Side-chain edits in a minibinder against a KfrA domain-containing protein

The binder covered a largely helical surface of the KfrA N-terminal DNA-binding domain-containing protein from Caballeronia, where leucines and a methionine lay among arginines, lysines and glutamines. It was a 63-residue minibinder of two helices joined by a loop. All structures and binding outcomes described here came from computation, and none was measured.

Target sequence: MEDFDEALYHVWQANLNVLTGSPGGASRLARMMTFSPSHMKLIVAGRRAFSEEFVRGVETVTGLPAHWMDERRSAADIPPEAQRAMDEETPVAVFRGTAHPAPKRPVLRGPEPLLSQTEATRRIADQALQQAETHRRDLVFRRNRELLVQDLRRLERQLALLQLDNMTPKAEELLASDKLSEAVKADLSGRLEQIDKHKKLLQQHVEKLAALLSNADDA

Starting binder: MSKKEKRREEKEERLEELLEEGSEILDDVEENGEPDEDDVFAMLDINEEYQEISLELEEEEAE

Modelled complex:
């Protein structure tokens, strides 16, 4: 279990969103780091993984104190120098490590030699997000609203199937008992963790698709 | 119907079967008040097969 590393990654993600919260902030940060703006946008949206080297690079180009990103921050916590650098797209220092966000993933959990259940879940979720973004663009063209509704219905059925809330108390009882071998308990625990991650990703995508449909109805 | 379309239709039919099987397990849990060990593992199996078939269908559409 890598709960500590996962928690730190979520802190980094949240702080990155704070730093890039102004309109165009992700694009400016990308150019400050000599990155592709589209890949930075995907990183900010949580659709592309990033490394600790990338996080240190963010601190370097903005002039944030080393490891500033390692604690949860708000917009009020941003030092004036870093805010000015972000607003004026004026890097405080050159990022010499040259992060490689486009083809690379952060080493949060070790290598990715094969498609795991976590990767399968992430790919399904990522493709749903890409479809939602395509449908958002196509709302200008009106022709894909019915496809968006169908995609939302499919995701809602998947989410309903993945709701293991009725099973969780029994699963915890089984993990705590002597009834199952330690090997079976480890398998059960790992499978529950993977389903929970998939559920959270699907919930995010359902909310985004529902928002896209709401905006289309207001137009 | 091509072999590709037939295979895709079979996979989509299996996904609907999985949703129905999961719904039956949830109905049994509601009637019994709480799940048993078999319900837990059956629901995990259903969710995992659903995910695998969904990935297969997405990969085929990417061609």

Each candidate was made from, and compared with, the working design, meaning the best binder up to that point. Edits always refer to the binder.

(1) With P35A, in the loop, predicted binding was stronger. The proline had rested against the target's Asn166, Met167 and Lys170, whereas alanine touched only Met167, which the binder's Val29 now reached too. Freed of the proline ring, the loop may have settled more easily. The edit was kept.

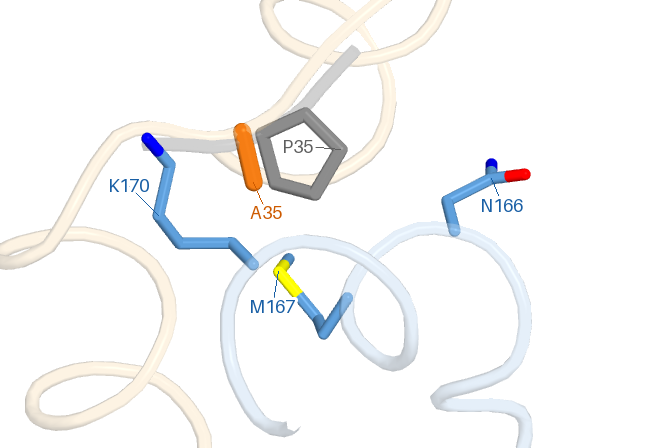
P35A beside the target's Asn166, Met167 and Lys170, with the old side chain gray, the new one orange and target residues blue. Each close-up shows one of several predicted models, with close polar atoms joined by dashes; a bond that most other predictions lack is treated as absent in the text.

(2) L19F, in the first helix, raised predicted affinity. Like leucine, phenylalanine lay against the target's Arg157 and Leu161, but its broad ring probably covered them more fully. The pose shifted, bringing the binder's Tyr50 against Leu161. This candidate became the working design.

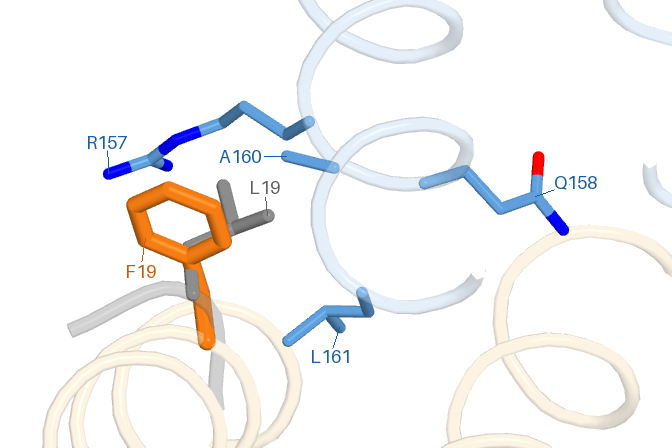
L19F with the target's Arg157, Gln158, Ala160 and Leu161.

(3) The first-helix edit L26G made predicted binding much weaker. Leucine had only brushed the target between Ala160 and Met167, and glycine grazed Asn166 in a shifted pose. Such light contacts hardly explained the loss, which more plausibly reflected glycine's tendency to destabilize helices. The edit was dropped.

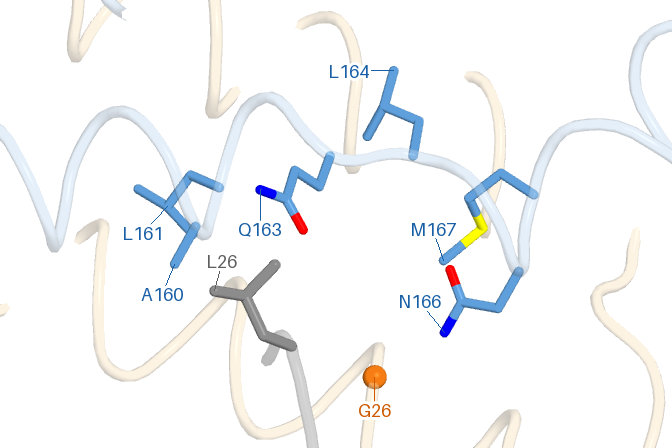
L26G near the target's Ala160, Leu161, Gln163 and Met167.

(4) Q51T, in the second helix, left predicted affinity about the same. Glutamine had leaned on the target's His198 and hydrogen-bonded to it; the shorter threonine bonded to Gln158 instead. One polar contact apparently replaced another, and the working design stood.

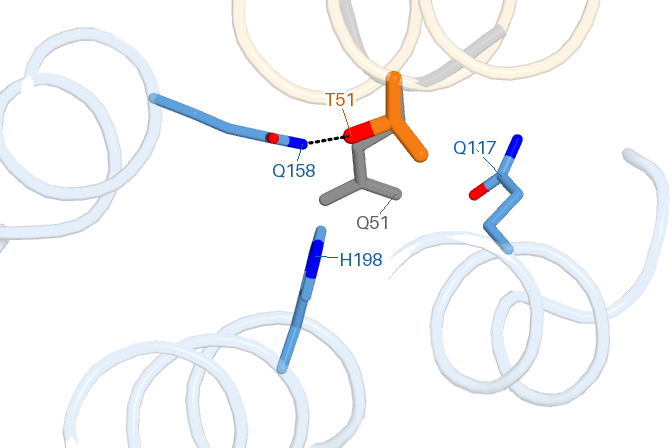
Q51T among the target's Gln117, Gln158 and His198.

(5) Predicted affinity fell sharply with L44Q, in the second helix. Leucine had lain against the target's Arg191, and the candidate could not be placed reliably on the target. A polar amide was probably ill suited to the arginine's hydrocarbon stem and the leucines nearby. Leu44 stayed.

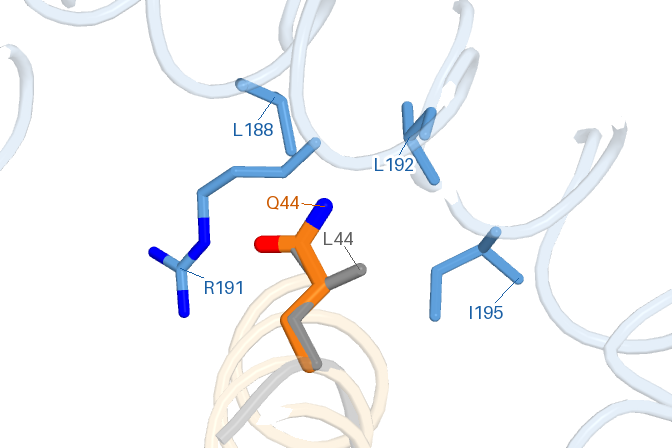
L44Q, laid onto the earlier pose, with the target's Leu188, Arg191, Leu192 and Ile195.

(6) Combining E24A in the first helix with E48D and L55E in the second barely changed predicted binding. Ala24 gave up a salt bridge to the target's Lys41, Asp48 preserved the one to Arg191, and position 55 moved from the target's Ile124 to Ala120. These differences were either minor or offsetting, and none was carried forward.

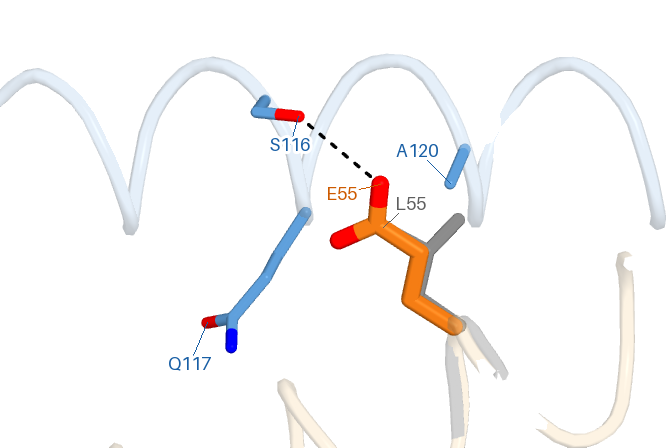
L55E near the target's Ser116, Gln117 and Ala120.

(7) The candidate bearing F41N, in the second helix, was predicted to bind far worse. The ring had sat against the target's Leu188, and with asparagine no dependable pose emerged. A small polar group presumably could not cover this hydrophobic patch, so Phe41 remained.

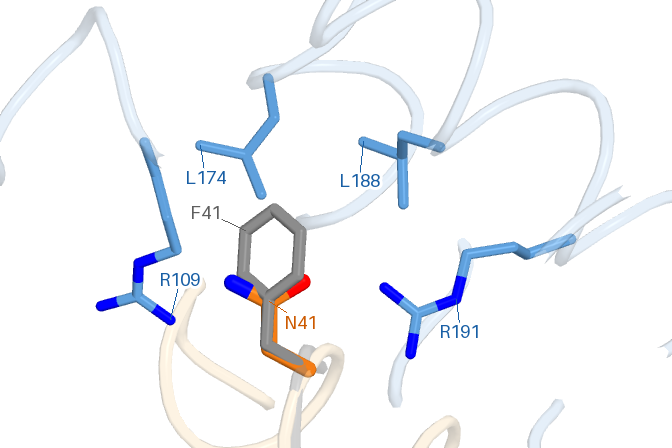
F41N, laid onto the earlier pose, with the target's Leu174, Leu188 and Arg191.

(8) E30L, late in the first helix, made no appreciable difference to predicted affinity. Although the pose shifted, both side chains merely skimmed the target's Asn166, a polar partner with little to offer a leucine. The edit was set aside.

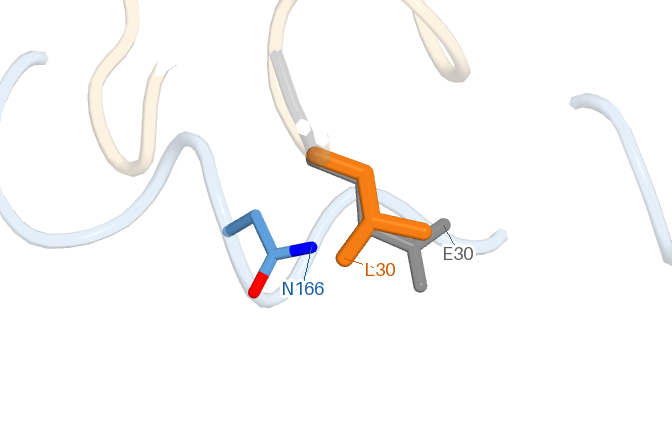
E30L beside the target's Asn166.

(9) E10R and L26K in the first helix, together with Q51K in the second, strengthened predicted binding. Position 10 had no lasting target contact before or after. Lys26 replaced leucine's glancing contacts with hydrogen bonds to the target backbone at Ala160 and Gln163, as a long amine-tipped chain readily can. Lys51 stayed against His198 without the former hydrogen bond, and in the shifted pose the binder's Leu44 reached the target's Leu192. No edit could be credited alone, and all three entered the working design.

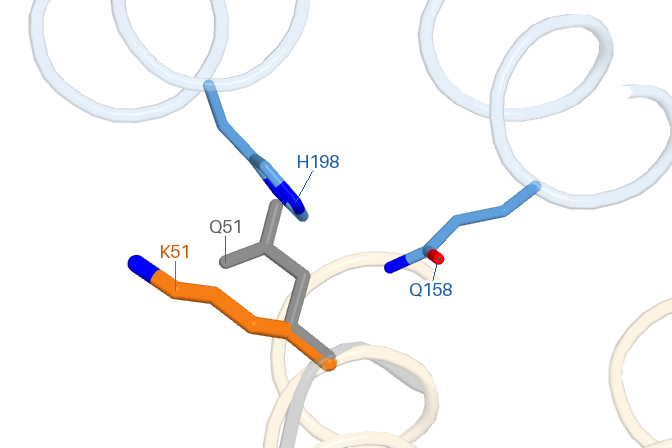
Q51K with the target's Gln158 and His198.

(10) Predicted affinity rose with E16D and E30D in the first helix and E48D and E58D in the second. Positions 16, 30 and 58 had made only faint contact. Now, in a shifted pose, Asp16 formed a salt bridge with the target's Arg157, Asp30 hydrogen-bonded to Asn166, and Asp58 paired with Arg154 despite the like-charged Asp151 nearby. Asp48 retained the bridge to Arg191. The shorter acids may collectively have fitted this basic surface more closely, and all four were kept.

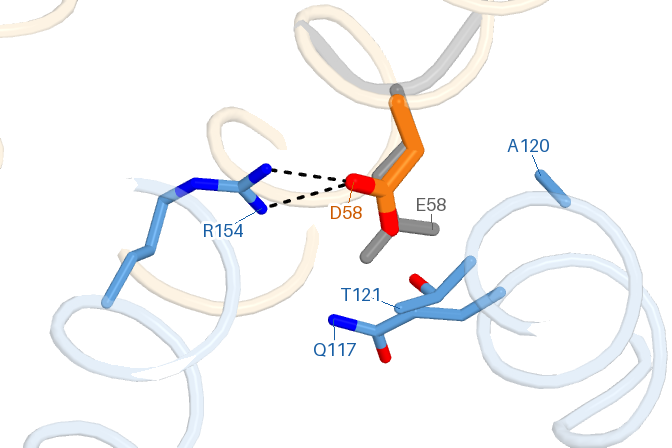
E58D with the target's Gln117, Ala120, Thr121 and Arg154.

(11) After V40I, in the second helix, predicted binding was essentially unchanged. The extra carbon extended contact from the target's Lys170 to Met167 and Ala171, but the binder's Leu44 lost Leu192 and its Ile46 lost Arg48. Gains and losses seemed to cancel, and valine stayed.

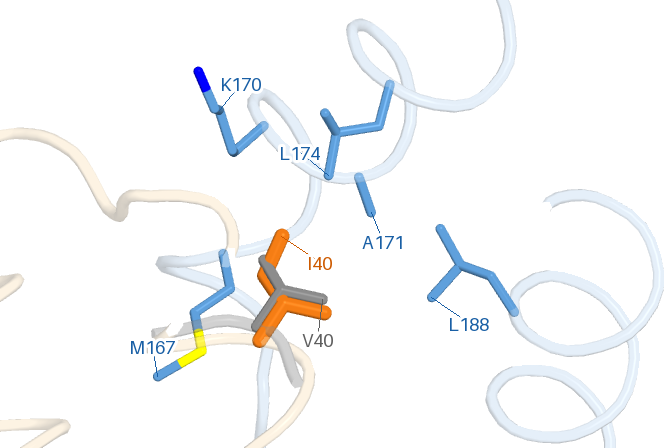
V40I with the target's Met167, Lys170 and Ala171.

(12) Three aromatic edits, I25Y in the first helix and K51Y and A62W in the second, weakened predicted binding. Tyr25 kept the target's Leu42 and added a hydrogen bond to His39, Tyr51 still met His198, and Trp62 found no steady partner where alanine had grazed Arg123. Contacts elsewhere with the target's Phe35, Arg47 and Leu192 disappeared, perhaps because the added bulk disturbed the fit. The set was discarded.

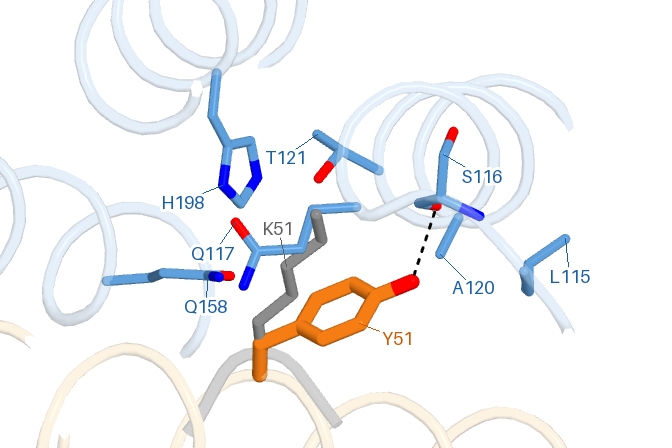
K51Y with the target's Gln117, Gln158 and His198.

(13) With F19E in the first helix and I46D and S54D in the second, predicted affinity dropped steeply. Phe19 and Ile46 had both covered the target's Leu161, while Ser54 had hydrogen-bonded to Gln117, Arg154 and Gln158. The candidate had no trustworthy pose. Surrounding a leucine with charges was a likely cause, though the edits were not separated, and none was retained.

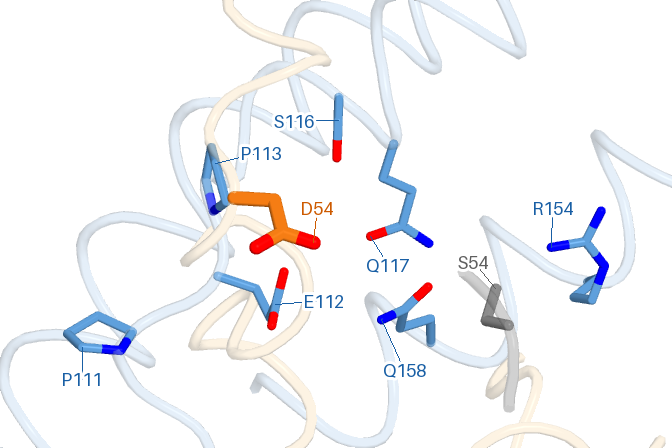
S54D, laid onto the earlier pose, with the target's Gln117, Arg154 and Gln158.

(14) E24N, K26R and V29R in the first helix, with L44A in the second, gave much weaker predicted binding. Position 24 remained without a steady partner. Arg26 kept only the hydrogen bond to the target's Ala160, and position 29 moved from Asn166 to Met167 as the pose shifted. Ala44 made a backbone hydrogen bond to Arg191 but lost leucine's packing against Arg191 and Leu192. That loss echoed L44Q, although the other edits may have contributed. The working design stood.

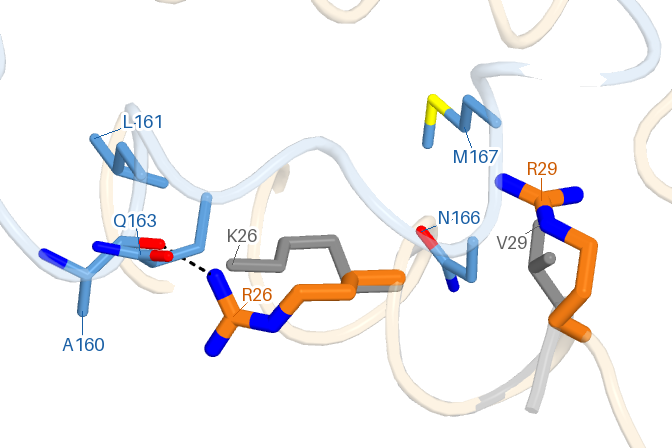
K26R and V29R with the target's Ala160, Gln163, Asn166 and Met167.

(15) Predicted affinity held steady with D45E, in the second helix. The pose shifted, but either acid formed a salt bridge with the target's Arg191, suggesting that length mattered little here. Aspartate was retained.

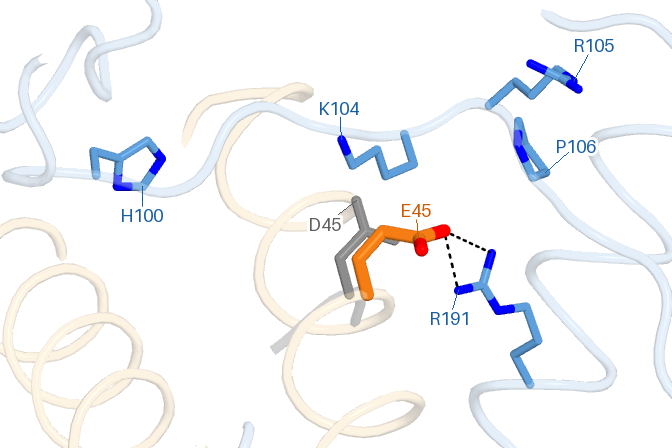
D45E with the target's His100 and Arg191.

(16) D36P in the loop, plus D39Y, E52D and E61D in the second helix, was predicted to bind far worse. Asp36 and Asp39 had both hydrogen-bonded to the target's Ser36. Pro36 only brushed Lys170, and Tyr39 lay against Asn166 and Met167. Position 52 still lacked steady contact, and position 61 stayed near the target's Asp151. Losing both bonds to Ser36 was a plausible but unisolated cause, and the edits were dropped.

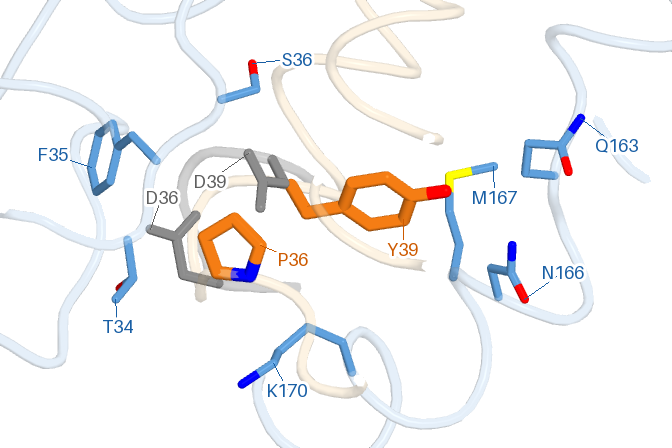
D36P and D39Y with the target's Ser36, Asn166, Met167 and Lys170.

(17) K26T, in the first helix, left predicted binding much as it was. Threonine lost the hydrogen bonds to the target's Ala160 and Gln163 but kept the one from its own backbone to Asn166. Lysine's side-chain bonds therefore seemed dispensable, though the working design kept it.

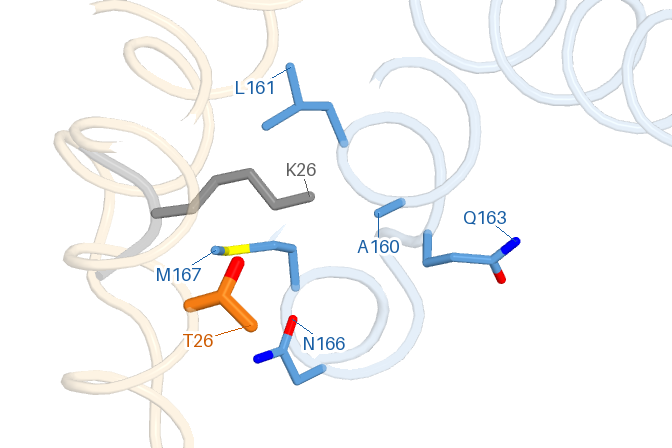
K26T with the target's Ala160, Gln163 and Asn166.

(18) Predicted affinity fell greatly with E17L and L18Y in the first helix and I46L in the second. Glu17 had formed a salt bridge with the target's Arg47, while Ile46 and, more lightly, Leu18 had touched Arg48 and Leu161. No convincing pose was found. The lost charge or crowding near Leu161 could have been responsible, and none of the edits was kept.

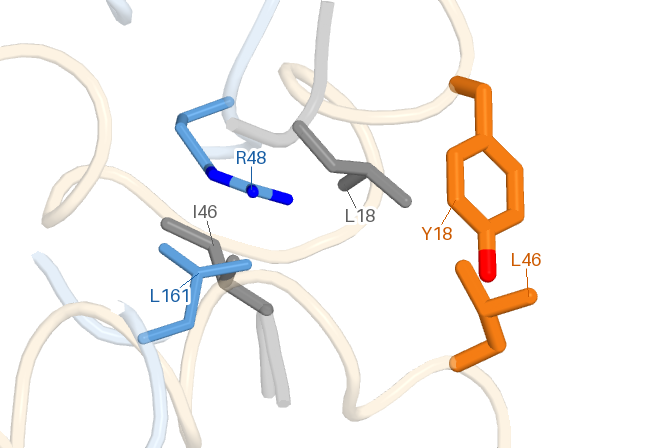
L18Y and I46L, laid onto the earlier pose, with the target's Arg48 and Leu161.

The best design overall was candidate 10, which carried E10R, E16D, L19F, L26K, E30D, P35A, E48D, Q51K and E58D. Its interface was modelled with confidence, and it was predicted to bind far better than the starting binder.

Final binder: MSKKEKRRERKEERLDELFEEGSEIKDDVDENGEADEDDVFAMLDINDEYKEISLELDEEEAE

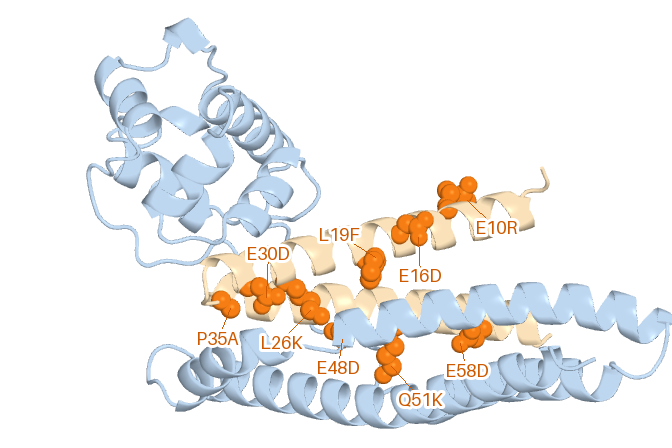
The final complex, with the target pale blue, the binder pale orange and side chains that differ from the start as orange spheres.

The predictions favored a hydrophobic center with acidic and polar groups around it. Single edits supported nonpolar side chains at the binder's Phe41 and Leu44, facing the target's Leu188, Arg191 and Leu192, an aromatic ring at 19 over Arg157 and Leu161, and alanine over proline at 35. Evidence from grouped edits was less direct, but pointed to isoleucine at 46, aspartates at 36 and 39 for the target's Ser36, and acids at 16, 17, 48 and 58 for its arginines. Binder positions 26, 30, 40, 45 and 51 tolerated some variation. The predictions argued most clearly against polar replacements at 41 or 44 and glycine at 26, and more tentatively against charges beside the target's Leu161 or several bulky additions at once.